Scientist: The target is a FeoA-like domain protein from an unclassified Chloroflexota bacterium: MRKSESPTQECALADLPAGVPARVVAIDEERLLVLAAHGIRPGVVVSVEDDAPFGGPRIIRLGPARLAIARVVAAAIRVRPEPAADAARTR
The starting nanobody, numbered sequentially, is: EVQLVESGGGLVQPGGSLRLSCAASGSIFNVIFMAWYRQAPGKGRELVAGILGDGSTHYADSVKGRFTISRDNAKNTLYLQMNSLRPEDTAVYYCAFLLFPEGEDRPKVYWGQGTLVTVSS

Predicted starting complex, target first:
Amino acid sequence: MRKSESPTQECALADLPAGVPARVVAIDEERLLVLAAHGIRPGVVVSVEDDAPFGGPRIIRLGPARLAIARVVAAAIRVRPEPAADAARTR
Amino acid sequence: EVQLVESGGGLVQPGGSLRLSCAASGSIFNVIFMAWYRQAPGKGRELVAGILGDGSTHYADSVKGRFTISRDNAKNTLYLQMNSLRPEDTAVYYCAFLLFPEGEDRPKVYWGQGTLVTVSS
Repeated sequence: MRKSESPTQECALADLPAGVPARVVAIDEERLLVLAAHGIRPGVVVSVEDDAPFGGPRIIRLGPARLAIARVVAAAIRVRPEPAADAARTR
Repeated sequence: EVQLVESGGGLVQPGGSLRLSCAASGSIFNVIFMAWYRQAPGKGRELVAGILGDGSTHYADSVKGRFTISRDNAKNTLYLQMNSLRPEDTAVYYCAFLLFPEGEDRPKVYWGQGTLVTVSS
């Protein structure tokens, strides 16, 4: 069931469909510094490339880098899907 | 080609300890996840512990405080120290490396053959 609204509605990184670029909008305060040290901070664009098997981490693309993010951590990261053209213009 | 060989499994009494090792060989590049999984008889495979590419570690709730995952990057070896073992830890333990093979855009998971851990009175 989908509303007529844009697919850009905010969701957790844990729920982001593979191949959909999304901008990080919020991170739990207790994880903010640790994730920022690895390049994950509000304003950056990420996408999910795959998932490790049997409940393993999500494999995300962050610019040129690829990171494995535990599912419980991905659940604490809020993202907003963006069209690929707009995402490519992010700094 | 990547090959993983586990060792260190065995029979141990409840409360005992074992240390598992996983020796990796071959083209070990762009590793983004190294982990121990386990599969008990009649059950699905499950993640026990993992090391992410940034060095952070994650554990299944059932093993937190009892198991410690570690690695020796110089030797491409992954370890699992298992303390305070319980009968429900009985399983075949598998080493897994998730990496991007040279020249490929899709990650692959490489599995070892598994090592049996039996915890029984």
How does it sit?

Colleague: All structures and binding effects here are computed from modelled interfaces, not measured. The binder's framework residues Tyr37, Arg45 and Trp111 gather around the target's Pro53–Phe54 loop. CDR1 and CDR3 cover target strand residues including Ala52 and Ile59, while CDR2 reaches His38, Ala68 and Ala70.

Scientist: What does His58→Leu do in CDR2, where histidine rests against the target's Ala70?

Colleague: It is predicted to be strongly beneficial and becomes the current lead. Leucine only grazes Ala70, so contacts don't explain the gain.

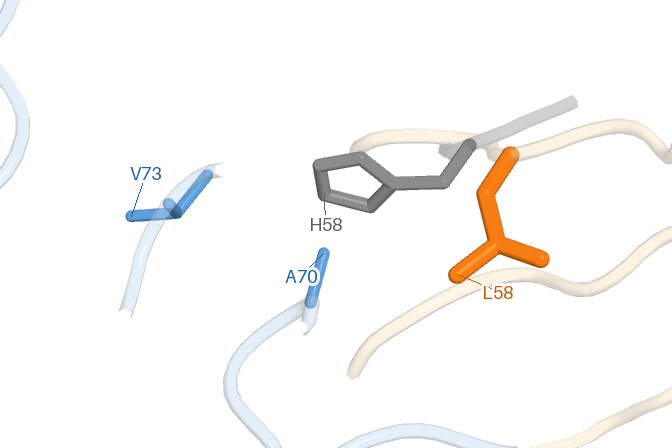
His58→Leu near Ala70 and Val73, with the old side chain gray, the new one orange and target residues blue. These views use one predicted model apiece and draw its polar contacts as dashes; a bond that most other predictions lack is treated as absent in the text.

Scientist: And Asp54→Asn, Leu98→Phe and Phe100→Gln together? In the target, Asp54 touches His38, Leu98 meets Ala52 and Ile59, and Phe100 meets Ile59 and Arg66.

Colleague: This design is predicted to be strongly deleterious. No reliable pose emerges, and no single edit can be blamed.

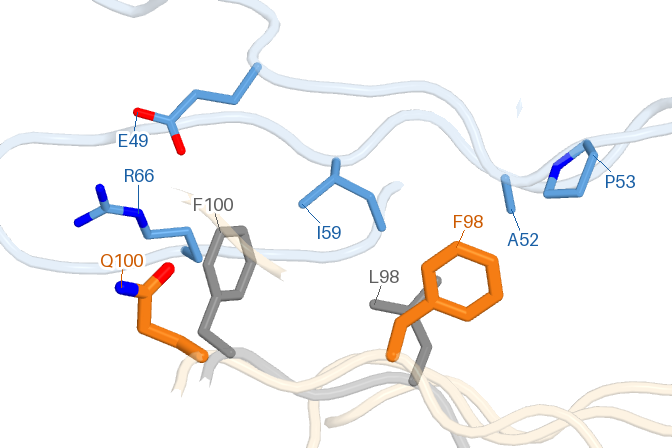
Leu98→Phe and Phe100→Gln near Glu49, Ala52, Ile59 and Arg66.

Scientist: What about Phe100→Tyr alone, at that CDR3 contact with Ile59 and Arg66?

Colleague: Predicted to be beneficial, it joins the current lead. The ring keeps both contacts, and its hydroxyl hydrogen-bonds to the target's Glu49, the likely source of the gain. The binder's Leu58 also settles against Ala70.

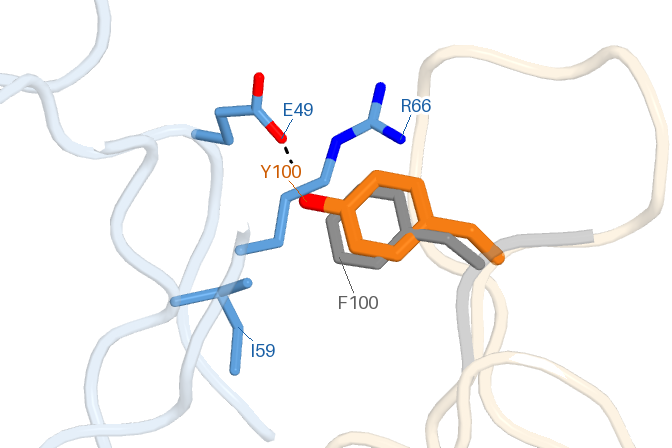
Phe100→Tyr with Glu49, Ile59 and Arg66.

Scientist: Take Leu52→Gly, Leu58→Ala and Asp105→Arg. Leu52 lies against the target's Pro57 and Ala68, Leu58 against Ala70, and Asp105 brushes Glu49 and Arg66.

Colleague: The combination is predicted to be highly deleterious. Gly52 hardly reaches the target, Ala58 shifts to Pro57, and Arg105 finds no stable partner. Lost hydrophobic surface may contribute.

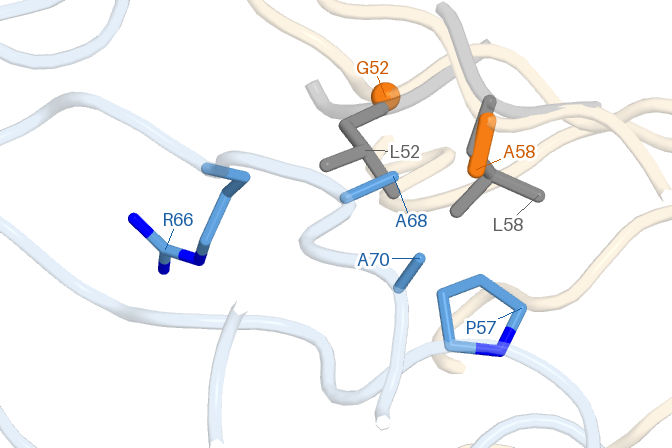
Leu52→Gly and Leu58→Ala near Pro57, Ala68 and Ala70, with the old binder overlaid on the new pose.

Scientist: How about Leu52→Tyr at that Pro57–Ala68 patch, with Val31→Ile and Leu99→Asp at positions lacking steady target contacts?

Colleague: They are predicted to be severely deleterious, leaving no trustworthy pose. Tyrosine might crowd the patch, or aspartate disturb CDR3, but their effects are inseparable.

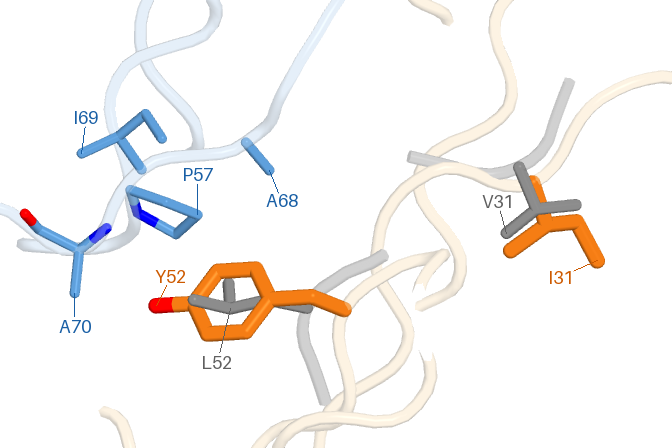
Leu52→Tyr and Val31→Ile, with Pro57, Ala68 and Ala70 shown.

Scientist: Gly53 in CDR2 has no lasting target contact. What does Gly53→Ser do?

Colleague: It is predicted to be neutral, so the current lead stands. Serine touches the target's Leu67 and hydrogen-bonds to Ala68's backbone, and the binder's Arg106 pairs with Asp50, all without a clear payoff.

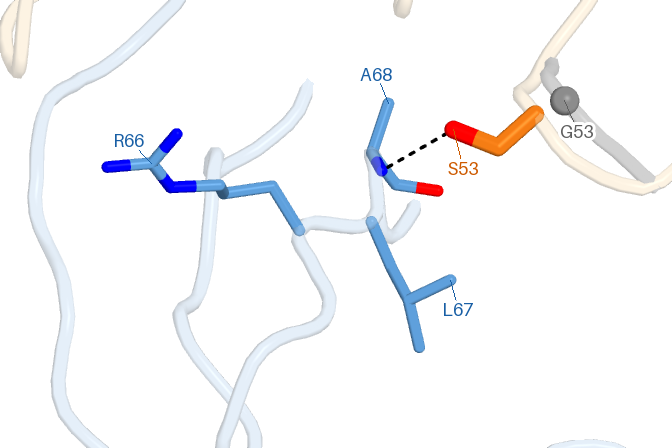
Gly53→Ser beside Arg66, Leu67 and Ala68.

Scientist: Suppose Gly53→Ser comes with Asp54→Gln and Leu99→Ile. Of the old residues, only Asp54 holds a target contact, with His38.

Colleague: That design is predicted to be beneficial, and all three edits enter the current lead. Ser53 and Gln54 hydrogen-bond to Ala68's backbone, Gln54 retains His38, and the binder's Glu104 backbone bonds to Arg66. Ile99 makes no steady contact. Glutamine's longer reach may help, though no design isolates it.

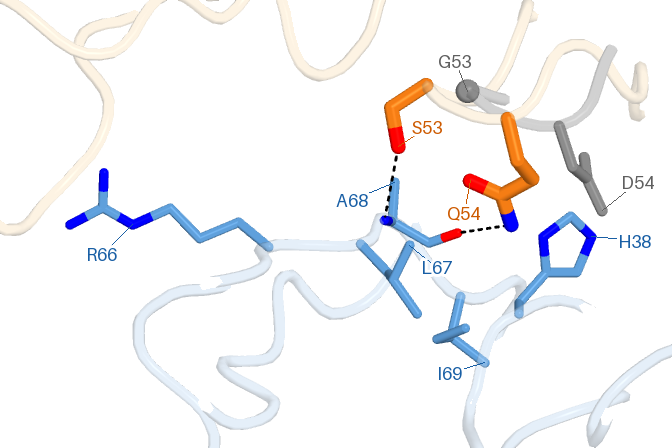
Asp54→Gln and Gly53→Ser with His38, Arg66 and Ala68.

Scientist: What of Pro107→Arg in CDR3, where proline leans on the target's Asp50?

Colleague: The effect is predicted to be strongly deleterious. Arginine gains a salt bridge to Asp50 and a hydrogen bond to Asp51's backbone, but the binder's Ile32 and Glu104 lose Arg66. Proline's rigidity may hold the loop in shape.

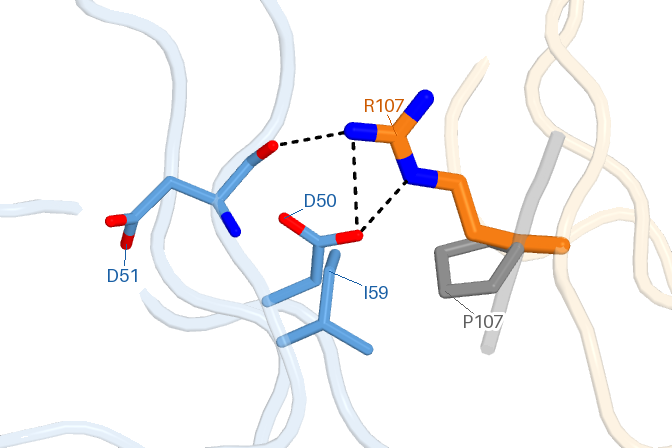
Pro107→Arg near Asp50, Asp51 and Ile59.

Scientist: And Val109→Phe, where the CDR3 valine touches the target's Pro53?

Colleague: It is predicted to be deleterious by a wide margin. Phenylalanine still meets Pro53, but the Glu104 bond to Arg66 disappears, suggesting that the bulk displaces CDR3.

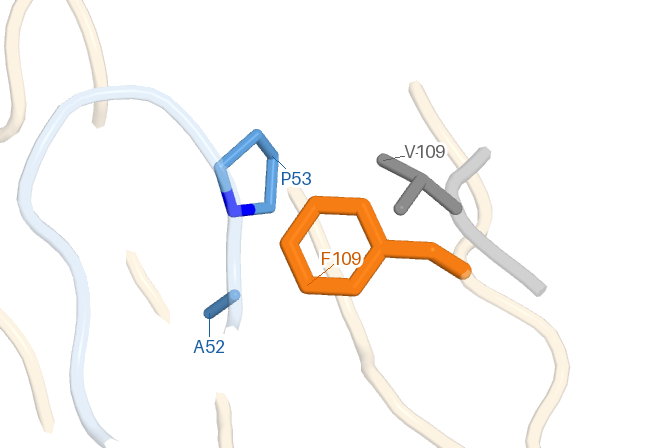
Val109→Phe beside Ala52 and Pro53.

Scientist: Consider Phe33→Tyr, Ser53→Thr and Leu98→Phe. Phe33 in CDR1 covers the target's Ala52 and Pro57, Ser53 bonds to Ala68, and Leu98 meets Ala52 and Ile59.

Colleague: Together they are predicted to be highly deleterious. Tyr33 and Thr53 preserve those contacts, while Phe98 trades Ile59 for Pro53. Elsewhere, Val109 loses Pro53, Trp111 loses Phe54, and Gln54 loses its Ala68 bond. Crowding is plausible, with no single culprit established.

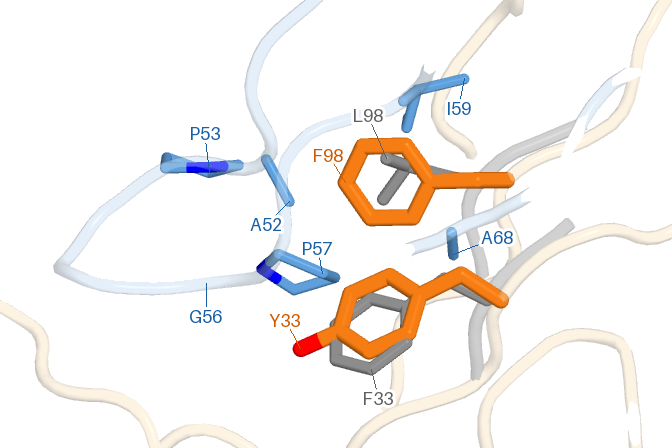
Phe33→Tyr and Leu98→Phe near Ala52, Pro53, Pro57 and Ile59.

Scientist: What if Ser53→Glu replaces the serine bonded to Ala68's backbone?

Colleague: That is predicted to be deleterious. Glutamate loses the bond and only skims the target's Arg66. It is probably too long here, and it has no hydroxyl to donate a hydrogen bond.

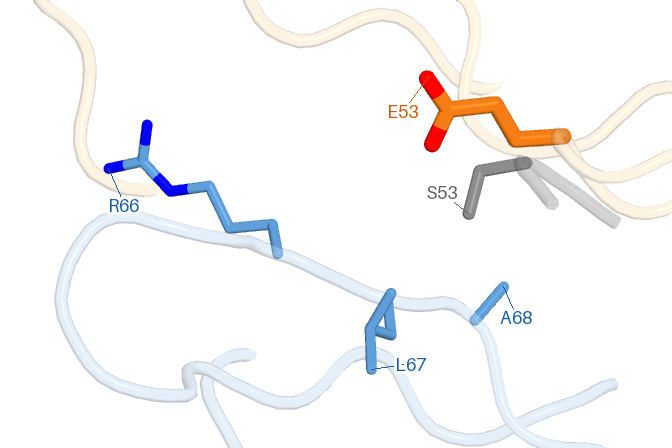
Ser53→Glu near Arg66, Leu67 and Ala68.

Scientist: Tyr100 bonds to Glu49 and lies against Ile59 and Arg66. How does Tyr100→Gln fare?

Colleague: It is predicted to be strongly deleterious. Glutamine hydrogen-bonds to Arg66 but gives up Glu49 and Ile59, and the binder's Glu104 and Pro107 lose contacts too. The site seems to need the ring's breadth.

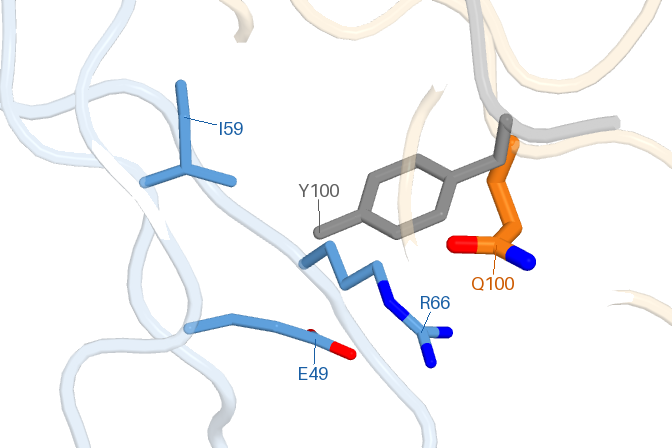
Tyr100→Gln with Glu49, Ile59 and Arg66.

Scientist: And Leu52→Val, where leucine spans the target's Pro57 and Ala68?

Colleague: This edit is predicted to be deleterious. Valine keeps only Ala68, and Gln54's backbone partner there is lost. It appears too short to bridge the patch.

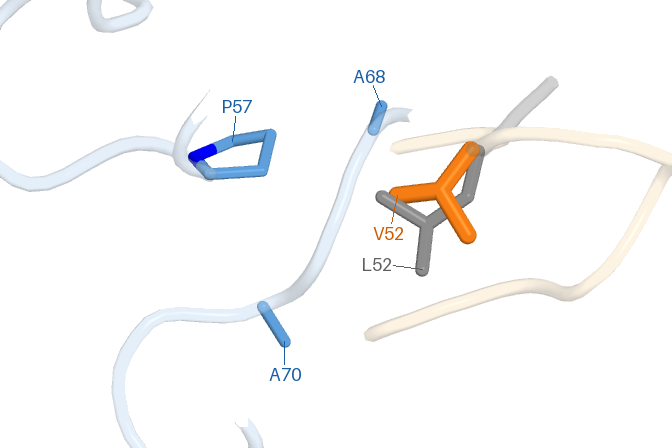
Leu52→Val near Pro57, Ala68 and Ala70.

Scientist: What about Tyr100→Phe, Asp105→Gly and Pro107→Arg? Tyr100 bonds to Glu49, Asp105 now forms a salt bridge with Arg66, and Pro107 touches Asp50.

Colleague: The set is predicted to be severely deleterious. Arg107 pairs with Asp50, but Phe100 cannot hydrogen-bond to Glu49 and Gly105 releases Arg66. That fits the earlier single edits favoring tyrosine and proline, while glycine's share is unknown.

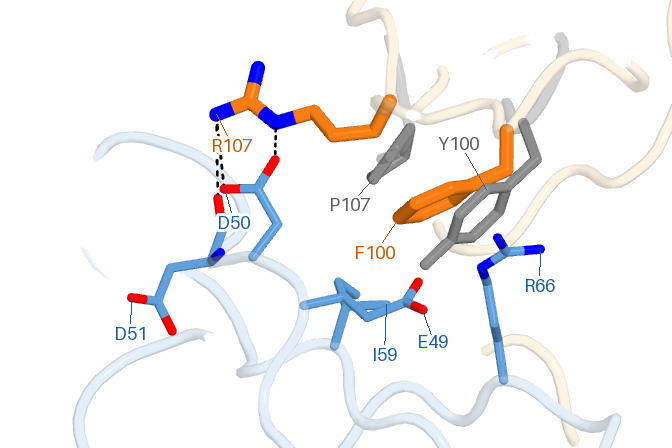
Tyr100→Phe and Pro107→Arg near Glu49, Asp50 and Arg66.

Scientist: Does Ser53→Phe change things at the bond to Ala68's backbone?

Colleague: Yes, it is predicted to be deleterious. The ring reaches the target's His38 and Leu67, but both Ser53's and Gln54's bonds to Ala68 vanish, as does Glu104's to Arg66. As with glutamate, size is a likely problem.

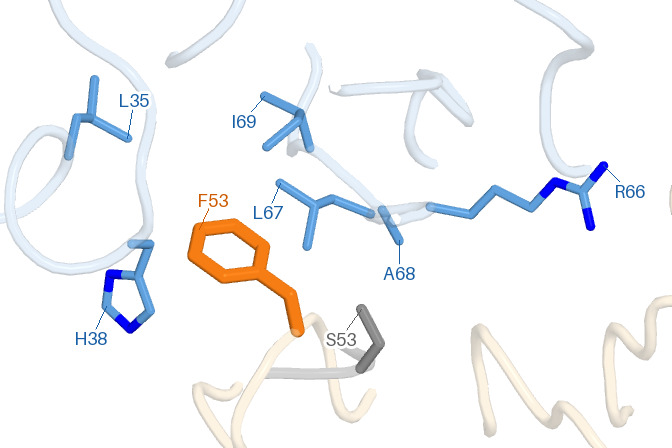
Ser53→Phe near His38, Leu67 and Ala68.

Scientist: Take Leu98→Ile, Tyr100→Lys and Asp105→Asn. Leu98 meets Ala52 and Ile59, Tyr100 spans Glu49, Ile59 and Arg66, and Asp105 pairs with Arg66.

Colleague: Their joint effect is predicted to be deleterious. Ile98 keeps only Ala52, Lys100 brings positive charge close to Arg66, and Asn105 offers a backbone hydrogen bond in place of the salt bridge. Poorer packing and charge repulsion may both contribute.

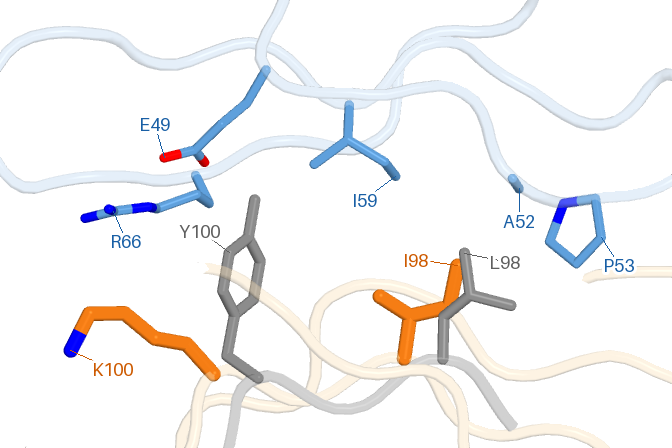
Leu98→Ile and Tyr100→Lys near Glu49, Ala52, Ile59 and Arg66.

Scientist: Which design comes out best overall?

Colleague: The one carrying Gly53→Ser, Asp54→Gln, His58→Leu, Leu99→Ile and Phe100→Tyr. It has a confidently modelled interface and is predicted to bind far better than the start: EVQLVESGGGLVQPGGSLRLSCAASGSIFNVIFMAWYRQAPGKGRELVAGILSQGSTLYADSVKGRFTISRDNAKNTLYLQMNSLRPEDTAVYYCAFLIYPEGEDRPKVYWGQGTLVTVSS

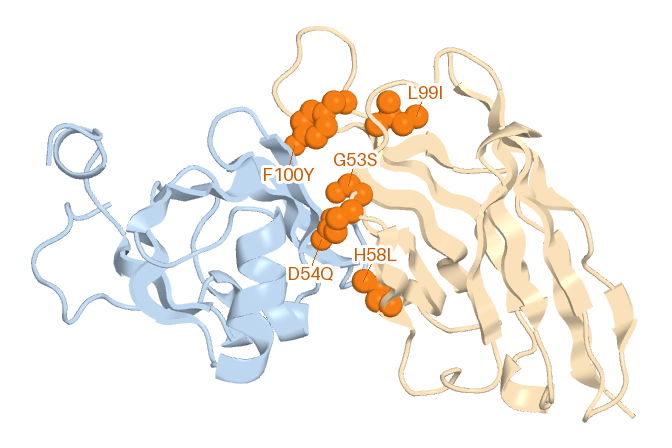
The final complex, with the target pale blue, the binder pale orange and changed side chains as orange spheres.

Scientist: So what does this target want from a binder?

Colleague: The predictions favor hydrophobic cover with well-placed polar groups. Binder position 100 suits tyrosine, which covers Ile59 and Arg66 while bonding to Glu49. Leucine suits 52, across Pro57 and Ala68, and 58, beside Ala70. Position 53 favors a small residue, with Ser53 and Gln54 together engaging Ala68's backbone.

The best design also keeps Phe33 and Leu98 over Ala52, Asp105 and Arg106 paired with Arg66 and Asp50, and its framework contacts around Pro53 and Phe54, though none is tested alone. The predictions argue against bulk at 53 or 109, shortening Leu52, losing the ring at 100, and trading Pro107 for arginine, even to gain a salt bridge.